Designing a minibinder against an LptE family protein

The binder covered a patch on an LptE family protein from Verrucomicrobiales, made up of a helix running from about Gln38 to Gln50, the loops around Ile27, Arg36 and Lys59, and Arg133 on another helix. It was a 67-residue chain of two helices joined by a short loop.

Target sequence, possibly one domain of the protein: MSSCIGYKLGNNKPTNLQRINSVSVPIFKNETLEPRLQTLVTNATVKALQQAGTYRISKPELSDATLFATIKNISRKQLRSTRENVLKTKEIEIIIDVIFSVEENRTGKILDKGTIKGNSTSYLDSNFQLTKRQAIQLAANDLAKKISARISEGF

Starting binder: DNSLENQIIEFLRDFIDDFNDFLQNLRYLLEESDDEDRRDYAEEMAEQMMQEMMDDLQKMFDLLQQQ

This is the structural model for those sequences.
């Protein structure tokens, strides 16, 4: 899709998803060792899709398509703190990797698939202004927005 | 203390918070359009989320029993 060819203007669905009006979102599979990550990422994704408003979210038996996803990895990177700051964690980067597919329910045809990474950079400190759980939630929110943009806006 | 008991308590606290956040999102979904399809979806998702969280909790108990 180059800028010189047939680019759709405005808030349009991807071409392969034009006939899809409803989507089911089952709980994503979690292949990582981080407990409850499937809950955080699935919930964030449903919220992002609801906010986009492109698709009606419904159960599989009544939806045009199903969004499947598997959480493949979660990475945490903490910048080294000086010994002067032993009581504080300065910066943490969290990256969550998923593979997803959108399958048309009537036919079983895969309409879209890919890999998406969500990330956040945040600070953790002993004053609890941002906890580990909150940092993971921020990365899950970023991932969810990217999934929603992918299947709602295309490209 | 970083005892296994404290780890289980912290997991349960996080479990309850995550499940409540999930239920809030499902309630917002129903507020836009409370029809049978969305209600059925919400019920099925709540059941699946609870089962996934209970499975994660069971994994923690299994680790305790290996001691």
């Amino acid at each position: 899709m180059s800028s010189c060819i047939g680019y759709k203007l405005g808030n349009n669905k991807p071409t392969n998803l034009q006939r899809i009006n409803s989507v089911s979102v089952p709980i994503f599979k979690n292949e990582t060792l981080e407990p409850r990550l499937q809950t955080l990422v699935t919930n964030a994704t449903v919220k992002a899709l609801q906010q986009a408003g492109t698709y009606r979210i419904s159960k599989p038996e009544l939806s045009d398509a199903t969004l499947f996803a598997t959480i493949k990895n979660i990475s945490r990177k903490q910048l080294r703190s000086t010994r002067e700051n032993v009581l504080k964690t300065k910066e943490i980067e969290i990256i969550i990797d998923v593979i997803f597919s959108v399958e048309e329910n009537r036919t079983g045809k895969i309409l879209d698939k890919g890999t998406i990474k969500g990330n956040s950079t945040s600070y953790l400190d002993s004053n609890f202004q941002l906890t580990k759980r909150q940092a993971i939630q921020l990365a899950a929110n970023d991932l969810a927005k990217k999934i929603s943009a992918r299947i709602s806006e295309g490209f | 203390d970083n005892s296994l008991e404290n780890q289980i308590i912290e997991f349960l606290r996080d479990f309850i918070d995550d499940f409540n956040d999930f239920l809030q999102n499902l309630r917002y979904l129903l507020e836009e359009s409370d029809d049978e399809d969305r209600r059925d979806y919400a019920e099925e998702m709540a059941e699946q989320m609870m089962q996934e969280m209970m499975d994660d909790l069971q994994k923690m108990f299994d680790l305790l029993q290996q001691q």

Every structure and binding effect here was computed, and none was measured. Each mutant was built on and compared with the best design up to that point, called the working design. Mutations always refer to the binder.

1. F15G was predicted to leave binding about the same and was not kept. Phe15, in the first helix, only grazed the target's Arg36, as did glycine, so the ring apparently contributed little to the interface.

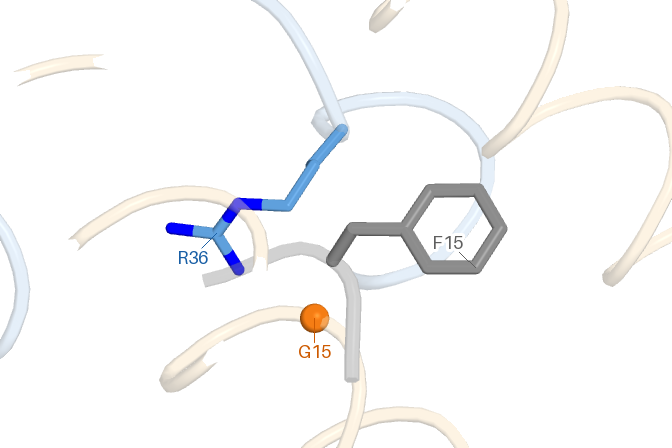
F15G near target Arg36, with the old side chain in gray, the new one in orange and target residues in blue. These views use one predicted model apiece and draw its polar contacts as dashes; the text follows the consensus of the predictions, so the two can differ.

2. D14S/D18A/D35S was predicted to weaken binding, and the mutant could not be placed reliably on the target. Binder Asp14 had formed a salt bridge with target Arg36, Asp18 with Arg36 and Arg133, and the loop's Asp35 with Arg56. Removing so much complementary charge was the likely cause, though no single mutation could be blamed.

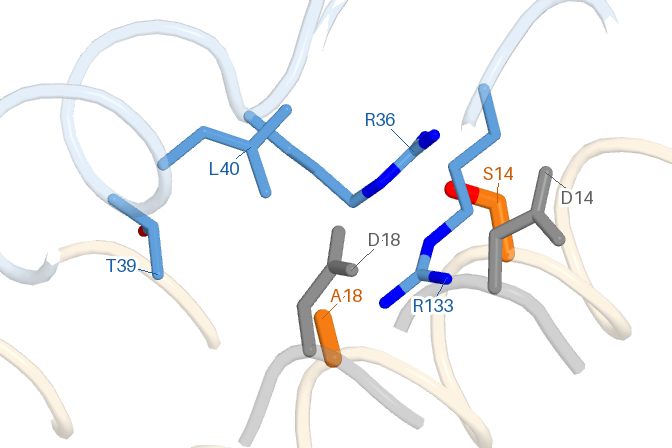
D18A and D14S, laid onto the earlier design's pose, with target Arg36, Thr39, Leu40 and Arg133.

3. L29I/D40E/Q65E was also predicted to weaken binding. Binder Leu29 had rested against target Gln50 and Ile57, Asp40 had paired with Lys59, and Gln65 had made no lasting contact. The mutant's position on the target was too uncertain for contacts to explain the loss.

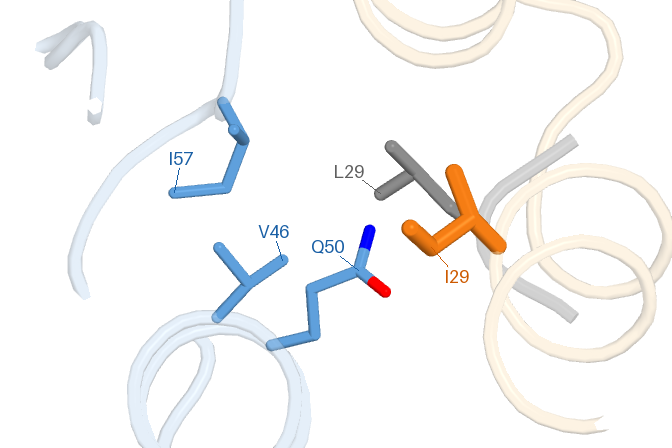
L29I with target Val46, Gln50 and Ile57.

4. With F22H, predicted binding weakened and no dependable binding mode emerged. Phe22, in the first helix, had lain against the target's Asn43. A polar ring may have been poorly accommodated there, but no contacts were available to confirm that.

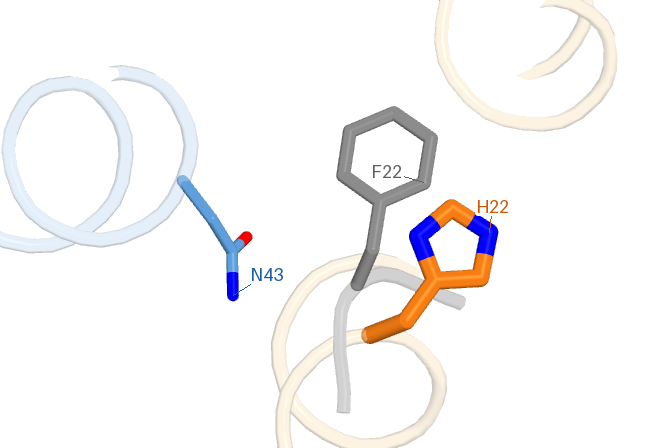
F22H beside target Asn43.

5. F22A/L29I/E52S was predicted to strengthen binding and became the working design. Binder Ala22 still touched target Asn43, so that contact needed no ring. Ile29 held on to Gln50 but not Ile57, while Ser52 kept the hydrogen bond to Gln38 and gave up contact with Ile27. The contacts did not clearly explain the gain, and credit belonged to the set.

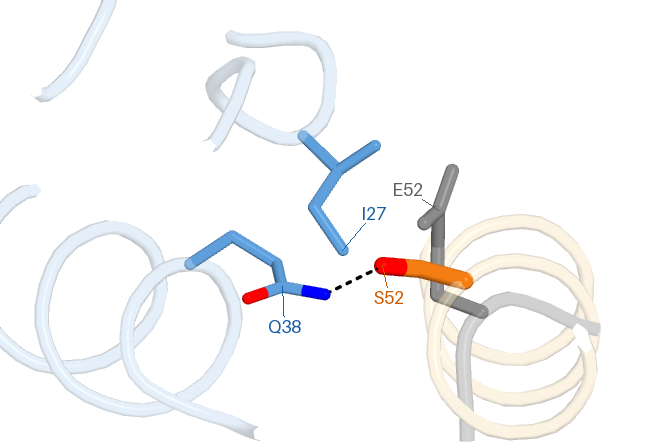
E52S with target Ile27 and Gln38.

6. F11V was predicted to weaken binding. Phe11, early in the first helix, had covered the target's Pro35 and Arg36, and valine was apparently too short to reach them. The binder's Asp14 also lost its salt bridge with Arg36, suggesting that the ring helped organize this corner.

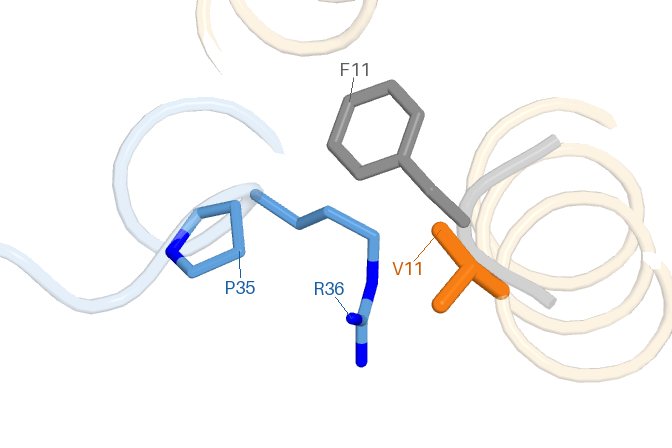
F11V with target Pro35 and Arg36.

7. F15S/Y28D was predicted to strengthen binding, and both mutations were carried forward. Binder Ser15 stayed as marginal to target Arg36 as phenylalanine had been. Tyr28 had only brushed target Gln50, whereas Asp28 hydrogen-bonded to it through its own backbone, and Ile29 regained contact with Ile57. A closer fit near Gln50 may have helped, but neither mutation was tested alone.

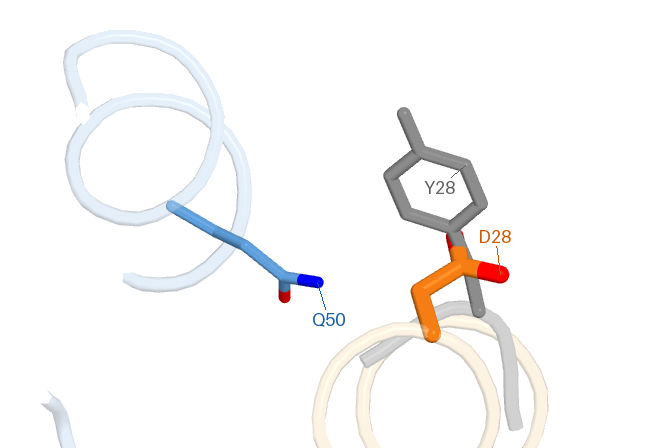
Y28D beside target Gln50.

8. Y41F weakened binding in the prediction. Tyr41, in the second helix, had hydrogen-bonded to the backbone of target Val25 while lying against Val25, Ile57, Ser58 and Lys59. Phenylalanine kept Ile57 and Ser58 and picked up Val46, but lost Val25 and Lys59. The hydroxyl probably anchored the ring in place.

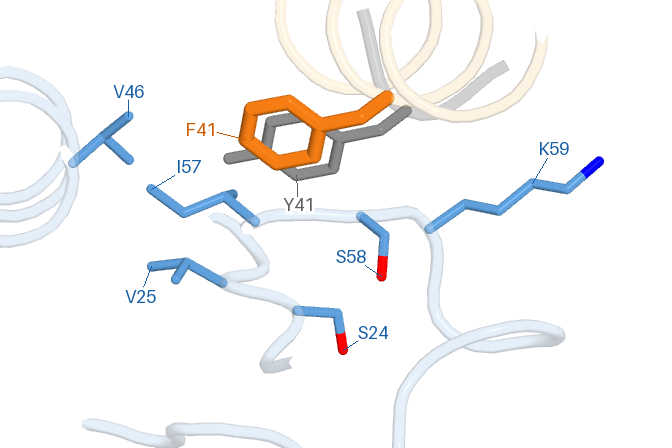
Y41F with target Ser24, Val25, Val46, Ile57, Ser58 and Lys59.

9. D17E made little difference to predicted binding and was set aside. Binder Asp17 sat at the fringe of target Arg133, and the longer glutamate formed no stable contact. A nearby opposite charge did not guarantee a salt bridge.

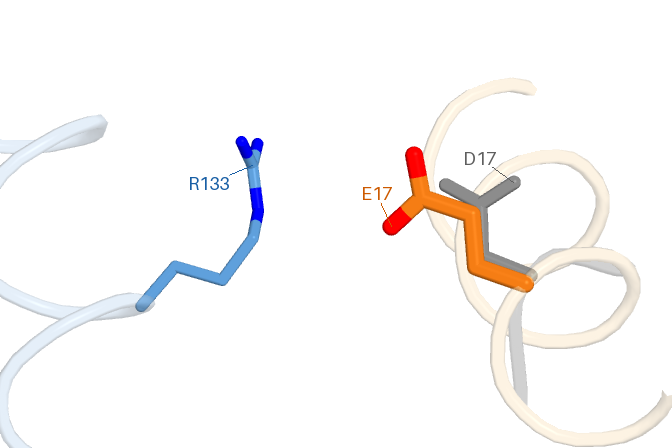
D17E near target Arg133.

10. D18G was predicted to weaken binding greatly. Binder Asp18 had formed a salt bridge with target Arg36, touched Thr39 and hydrogen-bonded through its backbone to Asn43. Glycine merely skimmed Arg36 and Thr39. The lost charge pair probably mattered, and glycine's flexibility may also have loosened the first helix.

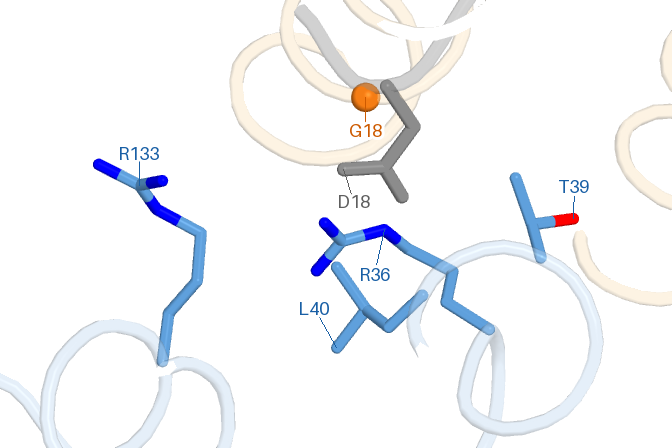
D18G with target Arg36, Thr39, Leu40 and Arg133.

11. Predicted binding was essentially unchanged by D17Q, which was not adopted. Glutamine leaned on target Arg133 more fully than aspartate had, while the binder's Asp35 lost its salt bridge with Arg56. Position 17 seemed tolerant of either acid or amide.

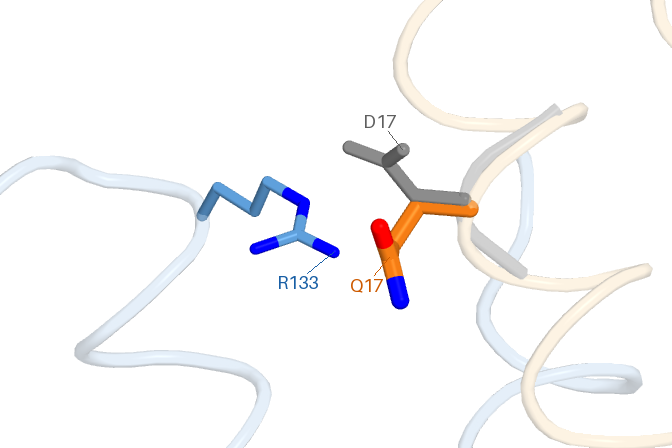
D17Q beside target Arg133.

12. M49F was predicted to strengthen binding and joined the working design. Met49, in the second helix, had contacted the target's Ile27, Thr39 and Thr42. Phenylalanine kept these and reached Asn43, and the binder's Ala22 and Asn25 made contacts with Asn43 as well. The broad, rigid ring likely filled this central patch better than flexible methionine.

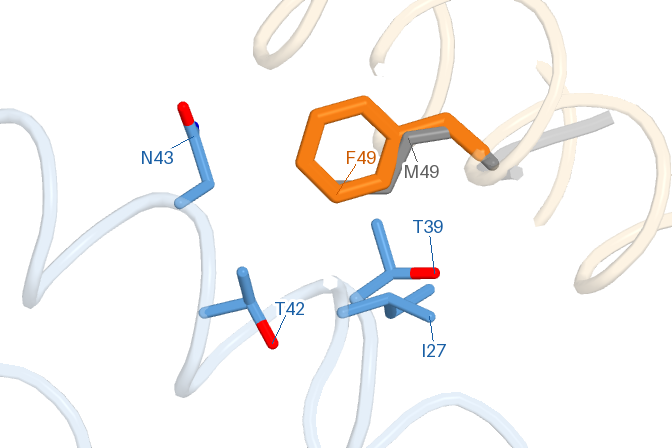
M49F with target Ile27, Thr39, Thr42 and Asn43.

13. R13K/E44Q had no clear effect on predicted binding and was dropped. Neither arginine nor lysine at binder position 13 engaged the target. Gln44 removed a like-charge approach to target Glu61 but lay only loosely near Lys59, Pro60 and Glu61, so that repulsion may have cost little.

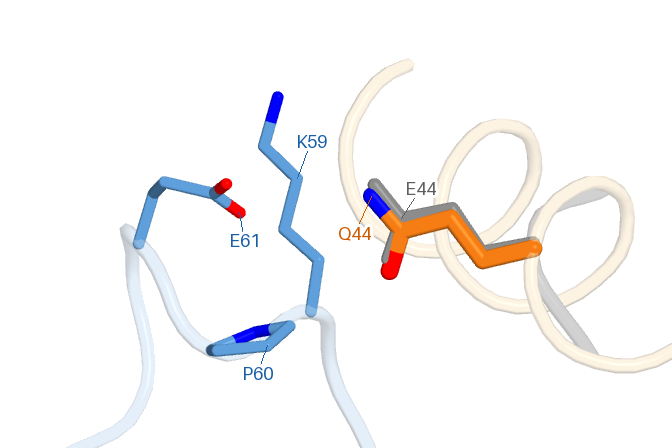
E44Q with target Lys59, Pro60 and Glu61.

14. R38V was predicted to strengthen binding and was kept. Arg38, near the start of the second helix, had put a positive charge close to the target's Arg56. Valine made only glancing contact with Arg56, Ile57 and Ser58, and the neighboring binder Asp37 gained contact with Lys59. The benefit probably came mainly from relieving repulsion.

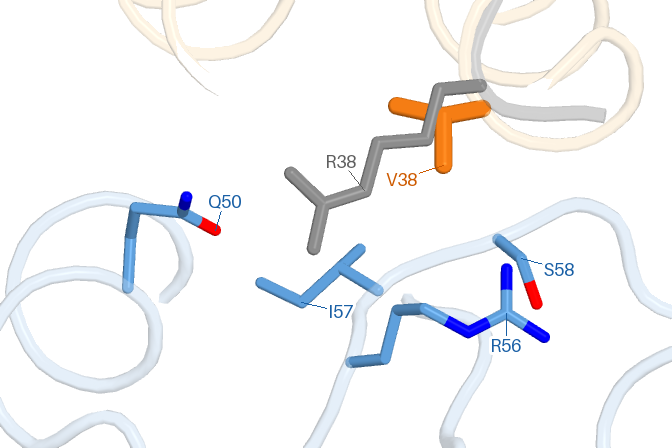
R38V with target Gln50, Arg56, Ile57 and Ser58.

15. M53E was predicted to weaken binding. Binder Met53 had no persistent target contact by this stage, whereas glutamate touched Arg36 and hydrogen-bonded to Thr39. These added contacts did not account for the result. One possibility was that stripping water from the carboxylate cost more than they repaid.

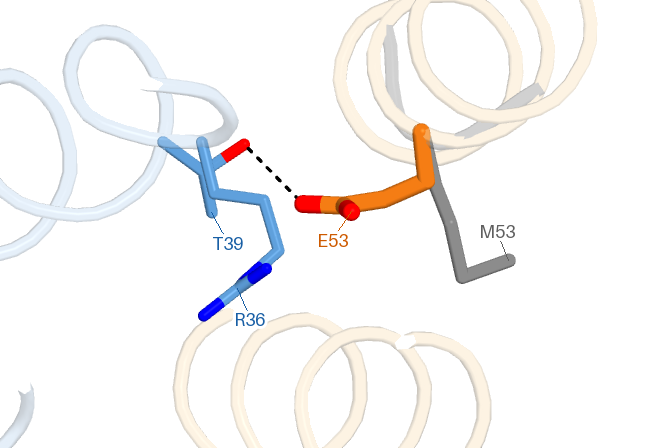
M53E with target Arg36 and Thr39.

16. For Y41F/E47K/M53E, the prediction was much weaker binding. Binder Phe41 again lacked the hydrogen bond to target Val25, Glu53 again met Arg36 and Thr39, and position 47 stayed off the target with either charge. Y41F and M53E had each been unfavorable alone, so their costs may have added up, while the share of E47K remained unknown.

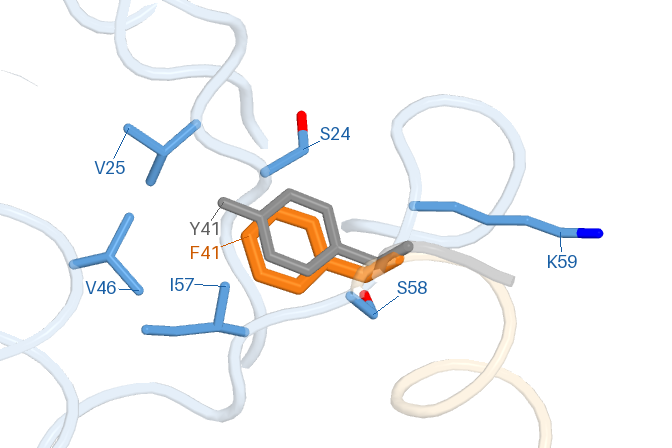
Y41F in the triple mutant, with target Ser24, Val25, Val46, Ile57, Ser58 and Lys59.

17. S15G/F49Y/D56S was predicted to weaken binding. Binder position 15 remained peripheral, and Tyr49 kept target Ile27, Thr39 and Thr42 but lost Asn43. Asp56 had lain against Pro35 and hydrogen-bonded to Gln38 and the Arg36 backbone, all of which serine gave up. Either F49Y or D56S offered a plausible cause, but the effects could not be separated.

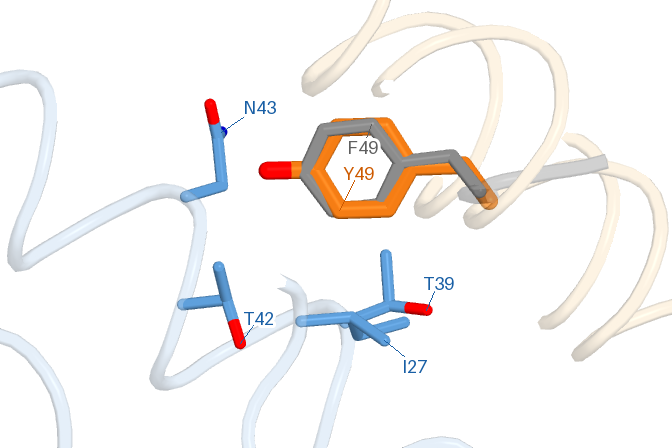
F49Y with target Ile27, Thr39, Thr42 and Asn43.

18. Y41F, tried alone on the updated working design, was again predicted to weaken binding. The hydrogen bond to target Val25 disappeared, the binder's Asp37 lost Ser58 and Lys59, and its Met45 lost Pro26. This supported the idea that the hydroxyl helped seat the second helix.

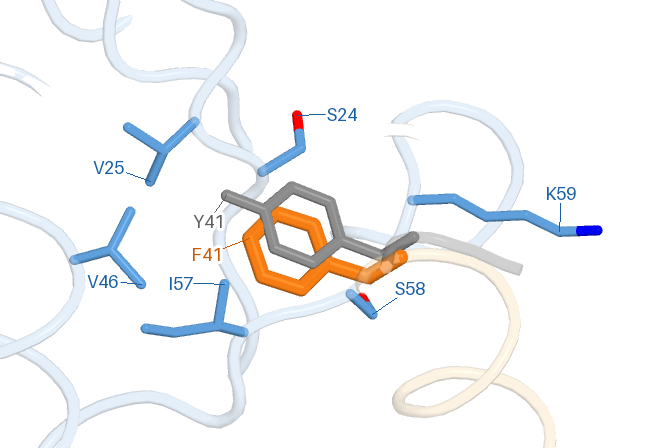
Y41F with target Ser24, Val25, Val46, Ile57, Ser58 and Lys59.

19. D40E left predicted binding about where it was and was not retained. Both acids at this second-helix position lay against target Lys59 and formed a salt bridge with it. The flexible lysine could presumably accommodate either length.

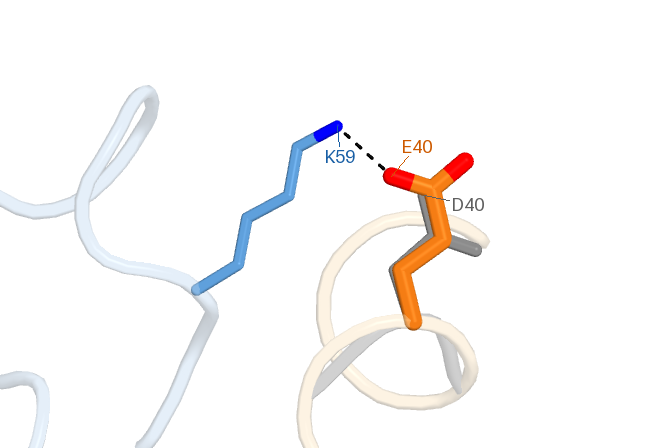
D40E beside target Lys59.

The best design overall was the working design from mutant 14, carrying F15S/F22A/Y28D/L29I/R38V/M49F/E52S. It was predicted to bind far more strongly than the starting binder, and its interface was modelled with confidence.

Final binder: DNSLENQIIEFLRDSIDDFNDALQNLRDILEESDDEDVRDYAEEMAEQFMQSMMDDLQKMFDLLQQQ

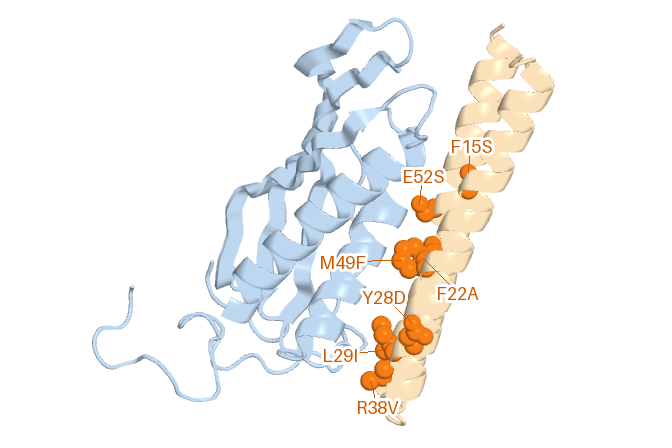
The final complex, with the target in pale blue, the binder in pale orange and side chains that differ from the start as orange spheres.

Against this target, the predictions favored aromatic contacts surrounded by well-placed acids. Binder position 41 needed tyrosine, with its hydrogen bond to the target's Val25 backbone. Phenylalanine did better than methionine at 49, over target Ile27, Thr39, Thr42 and Asn43, and better than valine at 11, beside Pro35. Asp18, facing target Arg36 and Arg133, was the acid with the clearest support. Binder Asp35 and Asp37 paired with Arg56, either acid served at 40 opposite Lys59, and Asp56 hydrogen-bonded to Gln38 and Arg36, though removing these charges was never tested singly.

A small neutral residue was favored at binder position 38, near target Arg56. Ala22, Asp28, Ile29 and Ser52 were supported only in combination, and positions 13, 15, 17 and 44 appeared tolerant. The predictions argued against a positive charge at 38, histidine at 22, glycine at 18, glutamate at 53, a short side chain at 11 and loss of the hydroxyl at 41.